The surface this binder covers on O-linked N-acetylglucosamine transferase is built almost entirely from helices. It mixes greasy patches with acidic and amide-bearing side chains, so it offers both burial and polar pairing.

Target sequence: MPRDLLETKRNTFEEIENTRTTGMLLASKHVLEHRYDAAKDVFEKLLQLSPNDVEIMALHANIYCVEGKFIEAENKLNQVLILDPDYPLALYFLGYVHNAKGEYEKAINMYETALKYFSEHEKMEIADTYHNLGCSLWEVKRRKEAIEAWKTCLKYNPEQKHVKENLRQFANESDIF

At one end of the site, target residues Met24, Leu25, Val31 and Leu32 offer hydrophobic contact, with Lys29 and Glu33 close by. Further along come aromatic Tyr92, Phe93 and Tyr96, acidic Glu125 and Asp128, and the amides Asn99 and Asn132.

The binder is a 68-residue minibinder. Its second and third helices and the loop at its tail make the contacts. The structures here are modelled, and so are the verdicts on binding, which come from a computer's scoring of those models; nothing was measured in a laboratory.

Starting design: MSAEEYNEERRRQLKEILEAIRRGDPEEALALVKKFLEDDGELDEENVELLREVVKELYKILRIIARR

Here is the predicted structure of the unmutated complex.
């Protein structure tokens, strides 16, 4: 490949990566401000540049989860899984959607599937998944499994305040030793 | 302001954001991000890497919001 052509390809890639990073920071700001339409607009612009970016697609769908627009979220997450059937972040968000709809056994299945595909380095994602898995297990009265899931969450992220509170509250109601 | 001085100030700002995120103070992190984004000047390579670290930590906040 000619040197000029190779350098052009490198510069285009670097431009896309810088735009992606800045866009994700801006979208994060909008989410923290509860400006969900603005956050969606940022992700949509990023997807115009990189239409098959499964991470951006999943984060975009998550805004709909936060808004409680679960039908739209599920549709977008299924589009992610068409591109990458084992993408653990999409499986995790689908678990959240099913749990919010009261479909706790489906949520459990989605969380367990996501745990198969998270890499070992994604410790915070694994911890979050065990936290929500524990919550869904609790709802279907699989309470010892919920406690074990919450204990496992704390092995990956010892600073998880909600899980610490759940264990503190429910440890006296069950035999955890 | 020289490029070196500019990038030193931007580095200080990014470190401030990162520390606010790690303290678990999202309201302060938001205020710092808003201030940082008021300036769209080019960042040196070191500051681009630090910005990527900030984004990785903010990514955790986005997932936490999904649980609620």
């Amino acid at each position: 490949m000619p040197r000029d052509l190779l350098e052009t390809k490198r510069n285009t890639f670097e431009e896309i990566e810088n735009t992606r990073t800045t866009g994700m920071l801006l979208a994060s700001k909008h989410v923290l401000e509860h400006r969900y339409d603005a956050a969606k607009d940022v992700f949509e612009k990023l997807l115009q540049l990189s239409p098959n970016d499964v991470e951006i697609m999943a984060l975009h769908a998550n805004i709909y989860c936060v808004e409680g627009k679960f039908i739209e979220a599920e549709n977008k997450l299924n589009q992610v899984l068409i591109l990458d059937p084992d993408y653990p972040l999409a499986l995790y968000f689908l678990g959240y959607v099913h749990n919010a709809k009261g479909e706790y056994e489906k949520a459990i299945n989605m969380y367990e599937t996501a745990l198969k595909y998270f890499s070992e380095h994604e410790k915070m994602e694994i911890a979050d998944t065990y936290h929500n898995l524990g919550c869904s297990l609790w709802e279907v009265k699989r309470r010892k499994e919920a406690i074990e899931a919450w204990k496992t969450c704390l092995k990956y992220n010892p600073e998880q305040k909600h899980v610490k509170e759940n264990l503190r509250q429910f440890a006296n109601e069950s035999d955890i030793f | 302001m020289s490029a070196e001085e500019y990038n030193e100030e931007r580095r200080r700002q990014l470190k401030e954001i990162l520390e606010a995120i790690r303290r678990g103070d999202p309201e302060e992190a938001l205020a710092l991000v808003k201030k940082f984004l008021e300036d769209d000047g080019e960042l040196d390579e070191e500051n681009v890497e630090l910005l990527r670290e900030v984004v990785k930590e903010l990514y955790k906040i986005l997932r936490i919001i999904a649980r609620r």

This is the first baseline. Each candidate is compared with the baseline of the moment, and replaces it only if predicted to bind better.

### Candidate 1: position 58

Any binding benefit from aspartate in place of Leu58, on the third helix?

Prediction: None. It's a liability, with binding predicted to be worse, and the baseline stays. In the baseline, Leu58 rests against the target's Ser28, close to the greasy patch. The model finds no dependable placement for Asp58. A likely reason is that a charged side chain pays a price for sitting where a hydrophobic one had been partly buried.

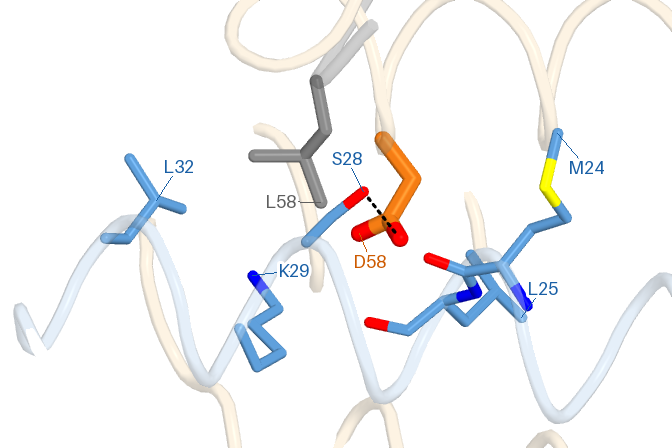
Close-up of aspartate (orange) in place of Leu58 (gray), with target residues Met24, Leu25, Ser28, Lys29 and Leu32 in blue. Here and below, any dashes link polar atoms that lie close in one sampled model; the description keeps to bonds found in a majority of the models.

### Candidate 2: positions 48 and 54

What verdict would you give glutamine in place of Val48 together with alanine in place of Val54, both on the third helix, for binding the target?

Prediction: Neutral; predicted binding is flat, and the baseline is kept. Val48 only grazes the target's Asn18, and Gln48 does no more here. Val54 has a marginal touch on target Leu25, which Ala54 gives up. Elsewhere, the binder's Arg52 gains contact with target Thr21. Little changes at either position, which fits the flat result, but the pair cannot show what each replacement does alone.

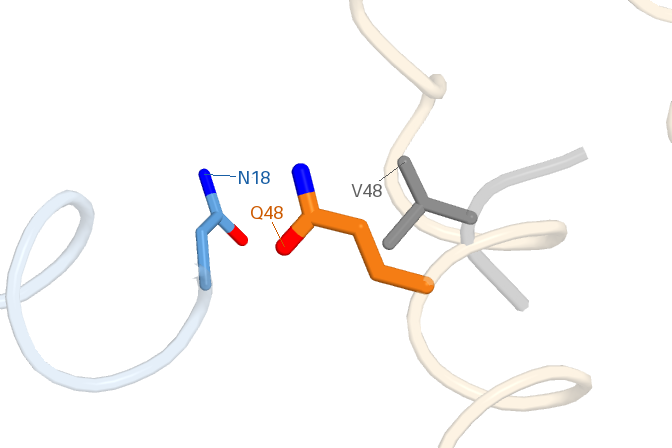
Close-up of glutamine in place of Val48, with target residue Asn18.

### Candidate 3: position 48

I'm worried isoleucine in place of Val48 might wreck binding. Should I be?

Prediction: No, it seems to leave binding alone, and the baseline carries on unchanged. Val48 lies at the edge of the interface, lightly touching target Asn18. Ile48 lightly touches target Thr21 instead, while the binder's Leu62 picks up contact with target Leu32. One greasy side chain has replaced another without securing a firm contact, which probably explains the small effect.

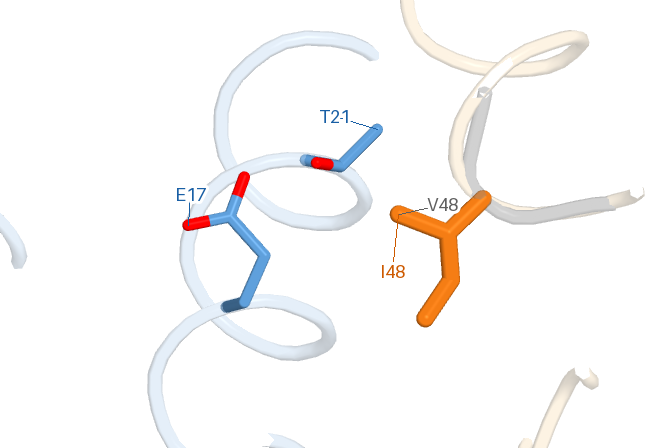
Close-up of isoleucine in place of Val48, the old binder laid onto the new pose, with target residues Glu17 and Thr21.

### Candidate 4: position 30

Any binding benefit from glycine in place of Leu30, on the second helix?

Prediction: No benefit, no harm; predicted binding is about level, and the baseline holds. That is surprising, because Leu30 packs against target Lys29, Leu32 and Glu33, while Gly30, with no side chain to offer, keeps only faint contact with the first two. The binder's Lys34 also loses its salt bridge to target Glu33, and Arg67 its packing on target His131. Leu62 gains contact with target Leu59, but the contacts don't explain why so much loss costs so little.

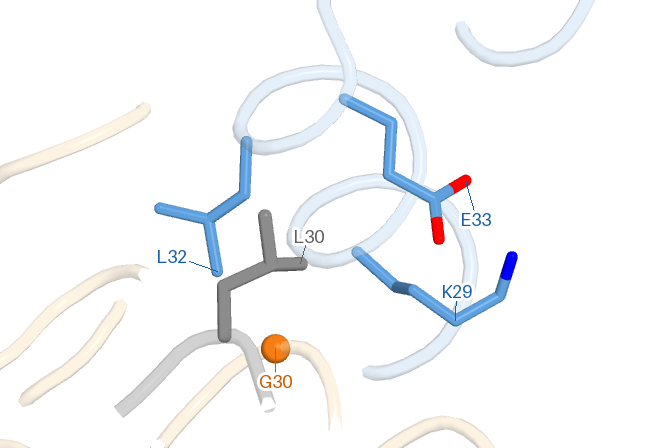
Close-up of glycine in place of Leu30, with target residues Lys29, Leu32 and Glu33.

### Candidate 5: position 63

What verdict would you give methionine in place of Arg63, in the tail loop, for binding the target?

Prediction: Neutral; binding is predicted to be flat, so the baseline remains. Arg63 packs against target Glu125 and forms a salt bridge with target Asp128. Met63 cannot make that charge pairing, but it keeps the Glu125 contact and adds target Leu89 and Tyr92. The new hydrophobic contact may roughly offset the lost charge pair.

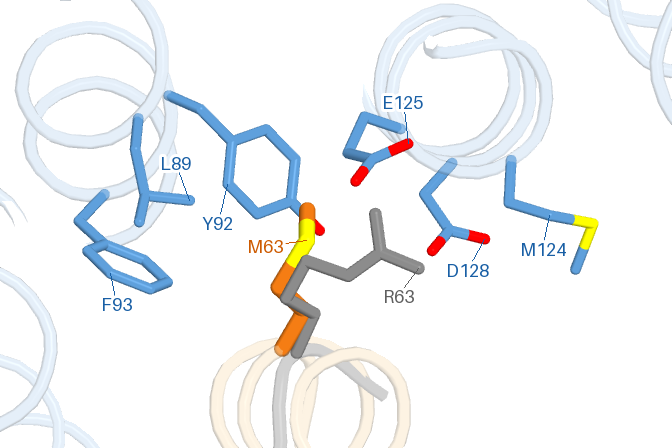
Close-up of methionine in place of Arg63, with target residues Leu89, Tyr92, Phe93, Met124, Glu125 and Asp128.

### Candidate 6: position 68

I'm worried isoleucine in place of Arg68, the binder's last residue, might wreck binding. Should I be?

Prediction: No, it seems to leave binding alone, and the baseline is unchanged. Arg68 has no lasting contact with the target. Ile68 settles against target Tyr96, Asn99, Asn132 and Cys135, and its backbone hydrogen-bonds to Asn132. These look like gains, yet predicted binding does not rise, and the contacts alone don't say why.

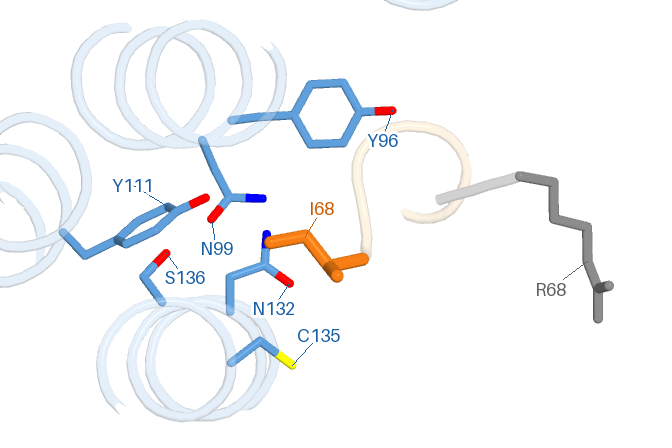
Close-up of isoleucine in place of Arg68, the old binder laid onto the new pose, with target residues Tyr96, Asn99, Tyr111, Asn132, Cys135 and Ser136.

### Candidate 7: positions 26 and 65

Any binding benefit from lysine in place of Pro26, on the second helix, together with leucine in place of Ile65, in the tail loop?

Prediction: Yes, a large predicted benefit, and this pair becomes the new baseline. Pro26 barely meets target Leu32, and Lys26 has no lasting contact at all. Ile65 has none either, whereas Leu65 packs against target Asp128. Away from both positions, the binder's Tyr59 now packs on target Met24 and hydrogen-bonds to its backbone, and Arg52 reaches target Thr21. The gain may come partly from these shifts, but the credit cannot be divided between the two replacements.

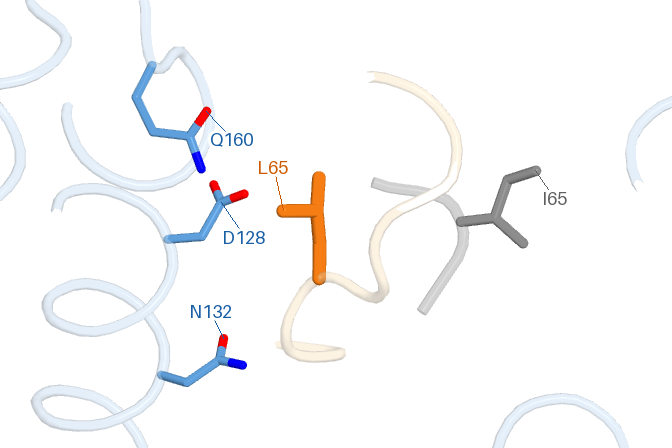
Close-up of leucine in place of Ile65, the old binder laid onto the new pose, with target residues Asp128, Asn132 and Gln160.

### Candidate 8: position 66

What verdict would you give threonine in place of Ala66, in the tail loop, for binding the target?

Prediction: Neutral; predicted binding is flat, and the baseline stays put. Ala66 packs on target Asn132 and Cys135, with a backbone hydrogen bond to Asn132. Thr66 keeps that bond and the Cys135 contact, and its side chain adds a hydrogen bond to target Asn99. Meanwhile, the binder's Arg52 loses Thr21, though Lys60 and Arg63 gain contacts. The extra polar bond may simply be balanced by losses elsewhere.

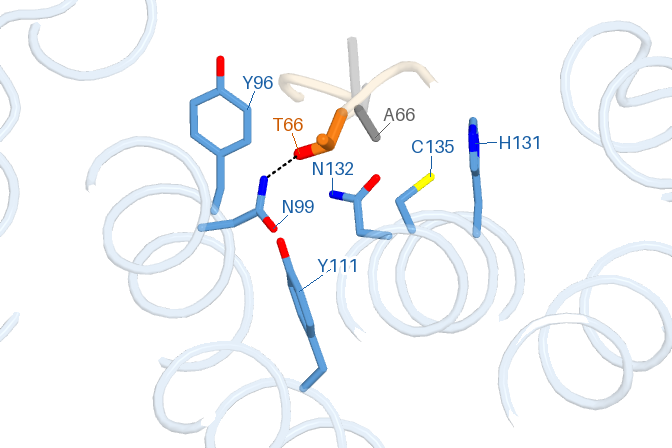
Close-up of threonine in place of Ala66, with target residues Tyr96, Asn99, Tyr111, His131, Asn132 and Cys135.

### Candidate 9: position 63

I'm worried glutamine in place of Arg63 might wreck binding. Should I be?

Prediction: Yes, binding is predicted to worsen, and by a large margin; the baseline survives. Arg63 holds a salt bridge with target Asp128. Gln63 is uncharged and packs on target Phe93 and Tyr96 instead. The binder's Tyr59 also loses its contacts with target Met24. Losing the positive charge beside an acidic patch is a plausible cause. Methionine was also uncharged but came out level in an earlier baseline, perhaps because it offered more hydrophobic contact.

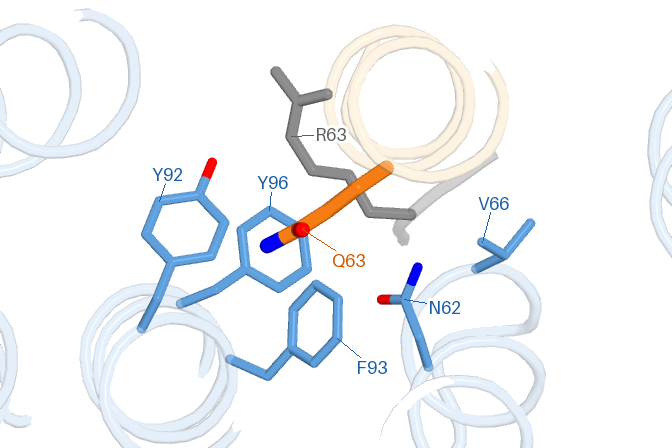
Close-up of glutamine in place of Arg63, the old binder laid onto the new pose, with target residues Asn62, Val66, Phe93, Tyr92 and Tyr96.

### Candidate 10: position 33

Any binding benefit from isoleucine in place of Val33, on the second helix?

Prediction: None. It's a liability, with predicted binding worse, and the baseline is retained. Val33 and Ile33 touch the same target residues, Leu25 and Lys29. The differences lie nearby: the binder's Lys34 loses its salt bridge to target Glu33, Leu37 leaves Lys29, and Tyr59 loses its hydrogen bond to the Met24 backbone. Lys26 and Leu51 gain contacts. The slightly larger side chain may disturb its neighbours, though its own contacts don't show how.

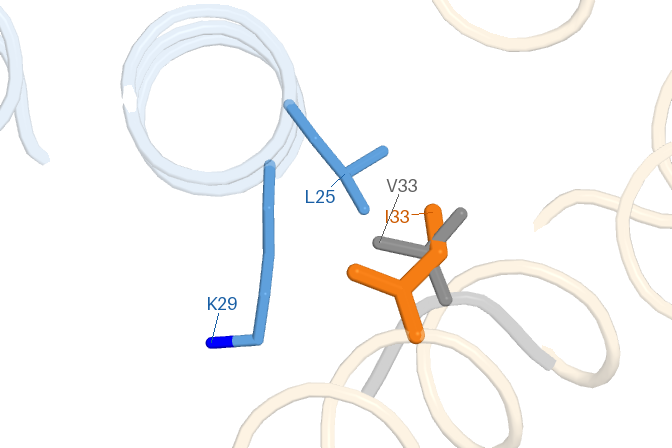
Close-up of isoleucine in place of Val33, with target residues Leu25 and Lys29.

### Candidate 11: position 48

What verdict would you give glutamine in place of Val48, this time on its own, for binding the target?

Prediction: Favourable; binding is predicted to go up, and this becomes the new baseline. Val48 only brushes target Asn18. Gln48 packs against Asn18 and hydrogen-bonds to it, a sensible match between two polar amide side chains. The same replacement was flat when paired with alanine at position 54 in the starting design, where no such bond formed. Both the partner and the baseline differ, so the reason for the contrast stays open.

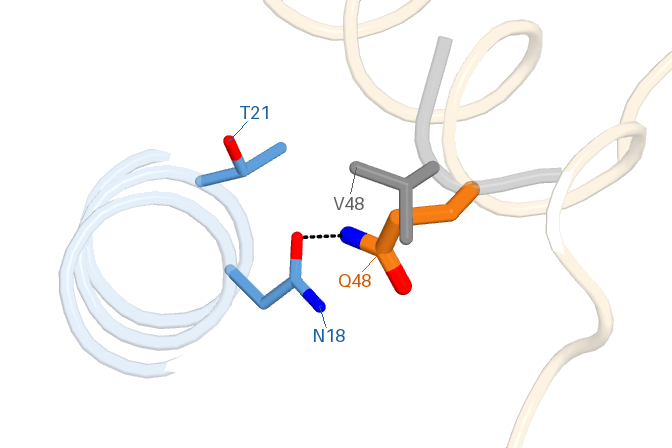
Close-up of glutamine in place of Val48, with target residues Asn18 and Thr21.

### Candidate 12: position 68

I'm worried glutamine in place of Arg68 might wreck binding. Should I be?

Prediction: No, it seems to leave binding alone, and the baseline goes forward as it was. Arg68 lightly touches target His131 and His162. Gln68 packs on target Tyr96, Asn99 and Asn132, and hydrogen-bonds to Asn99 and Tyr111. The binder's Arg52, however, loses its hydrogen bond to target Asn18. As with isoleucine here, a richer set of contacts brings no predicted gain.

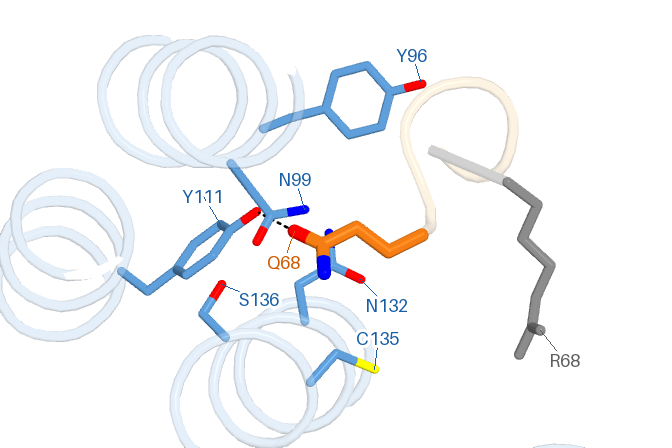
Close-up of glutamine in place of Arg68, the old binder laid onto the new pose, with target residues Tyr96, Asn99, Tyr111, Asn132, Cys135 and Ser136.

### Candidate 13: position 59

Any binding benefit from tryptophan in place of Tyr59, on the third helix?

Prediction: Yes, a predicted benefit, and tryptophan enters the baseline. Tyr59 packs on target Met24, Ser28, Phe43 and Leu59, and hydrogen-bonds to the backbone of Met24 and Ser28. Trp59 gives up the Ser28 bond but keeps the one to Met24, and extends its packing to target Ala27 and Val31. Its larger aromatic surface probably suits this mostly hydrophobic pocket.

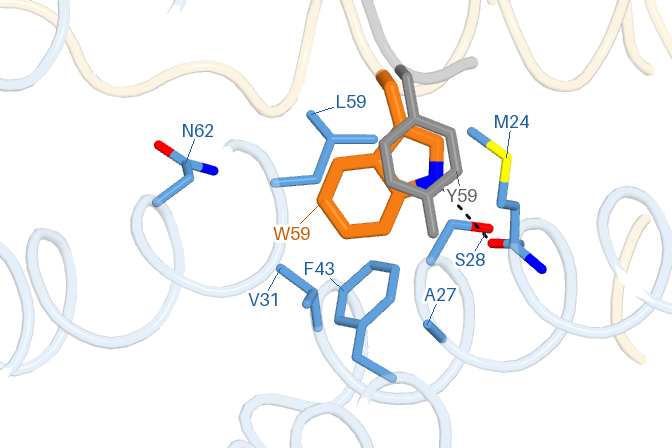
Close-up of tryptophan in place of Tyr59, with target residues Met24, Ala27, Ser28, Val31, Phe43, Leu59 and Asn62.

### Candidate 14: position 30

What verdict would you give isoleucine in place of Leu30 for binding the target?

Prediction: Unfavourable; binding is predicted to go down sharply, and the baseline is untouched. Leu30 packs on target Lys29, Leu32 and Glu33; Ile30 keeps the last two but loses Lys29. The altered side-chain shape may fit less well. Yet glycine lost more contact here and came out level in the starting design, so lost contact alone cannot explain the size of this drop.

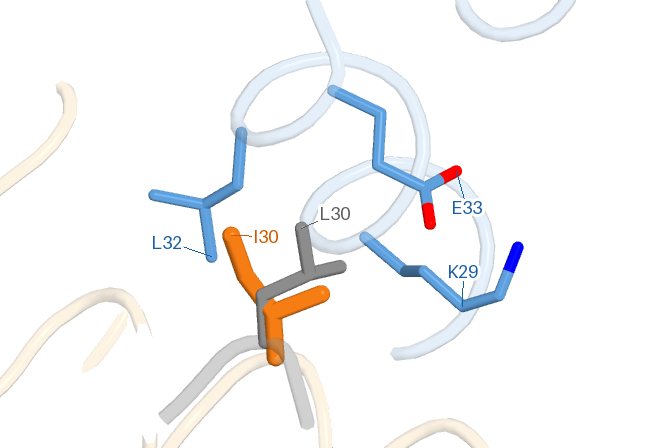
Close-up of isoleucine in place of Leu30, with target residues Lys29, Leu32 and Glu33.

### Candidate 15: position 51

I'm worried valine in place of Leu51, on the third helix, might wreck binding. Should I be?

Prediction: Yes, binding is predicted to worsen greatly, so the baseline stands. Leu51 packs on target Thr21. Val51 keeps that contact and even adds Leu25. Around it, though, the binder's Leu30 loses Glu33, Lys34 loses its salt bridge to Glu33, and Leu37 loses Lys29. The shorter side chain may support its surroundings less well, but that is a tentative reading.

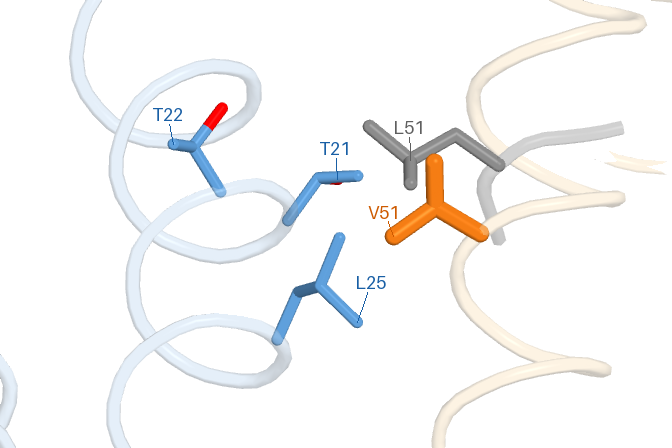
Close-up of valine in place of Leu51, with target residues Thr21, Thr22 and Leu25.

### What this target wants from a binder

The best design overall is the baseline that includes tryptophan at 59. It carries Lys26, Gln48, Trp59 and Leu65, and is predicted to bind far better than the start.

Final design: MSAEEYNEERRRQLKEILEAIRRGDKEEALALVKKFLEDDGELDEENQELLREVVKELWKILRILARR

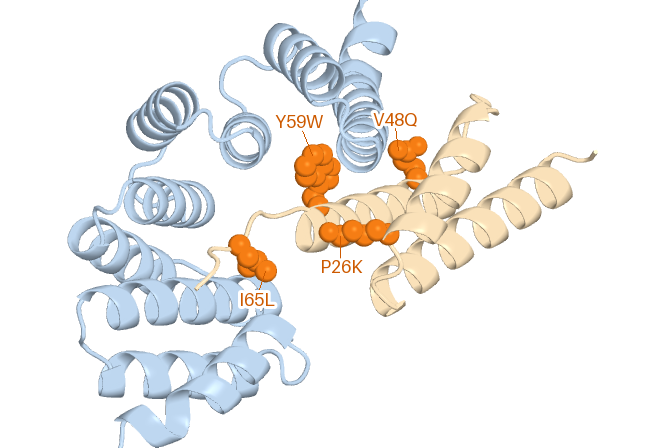
The whole final complex, with the target in pale blue, the binder in pale orange, and the side chains that differ from the start as orange spheres.

The predictions favor a hydrophobic core on the binder's second and third helices. Position 59 wants a broad aromatic side chain, with tryptophan preferred to tyrosine against the target's Met24, Val31 and Phe43. Position 58 favors leucine over a charged aspartate. Leucine at 51 and valine at 33 are best left alone, since even close hydrophobic relatives are predicted to weaken binding. Leucine at 30 is clearly favored over isoleucine, although glycine's level result leaves that position's role uncertain.

At the edges, polarity helps when it finds a partner. Glutamine at 48 suits target Asn18 in the later baseline. At 63, arginine suits the acidic Glu125 and Asp128; glutamine is a poor substitute, while methionine was tolerated in the starting design. Lysine at 26 and leucine at 65 are favored as a pair, their separate shares unknown. The replacements tried at 66 and 68 changed little, so new contacts there are no promise of stronger predicted binding.

Above all, the predictions advise against placing a charge at 58, removing the positive charge at 63 without hydrophobic compensation, or assuming that similar greasy side chains are interchangeable.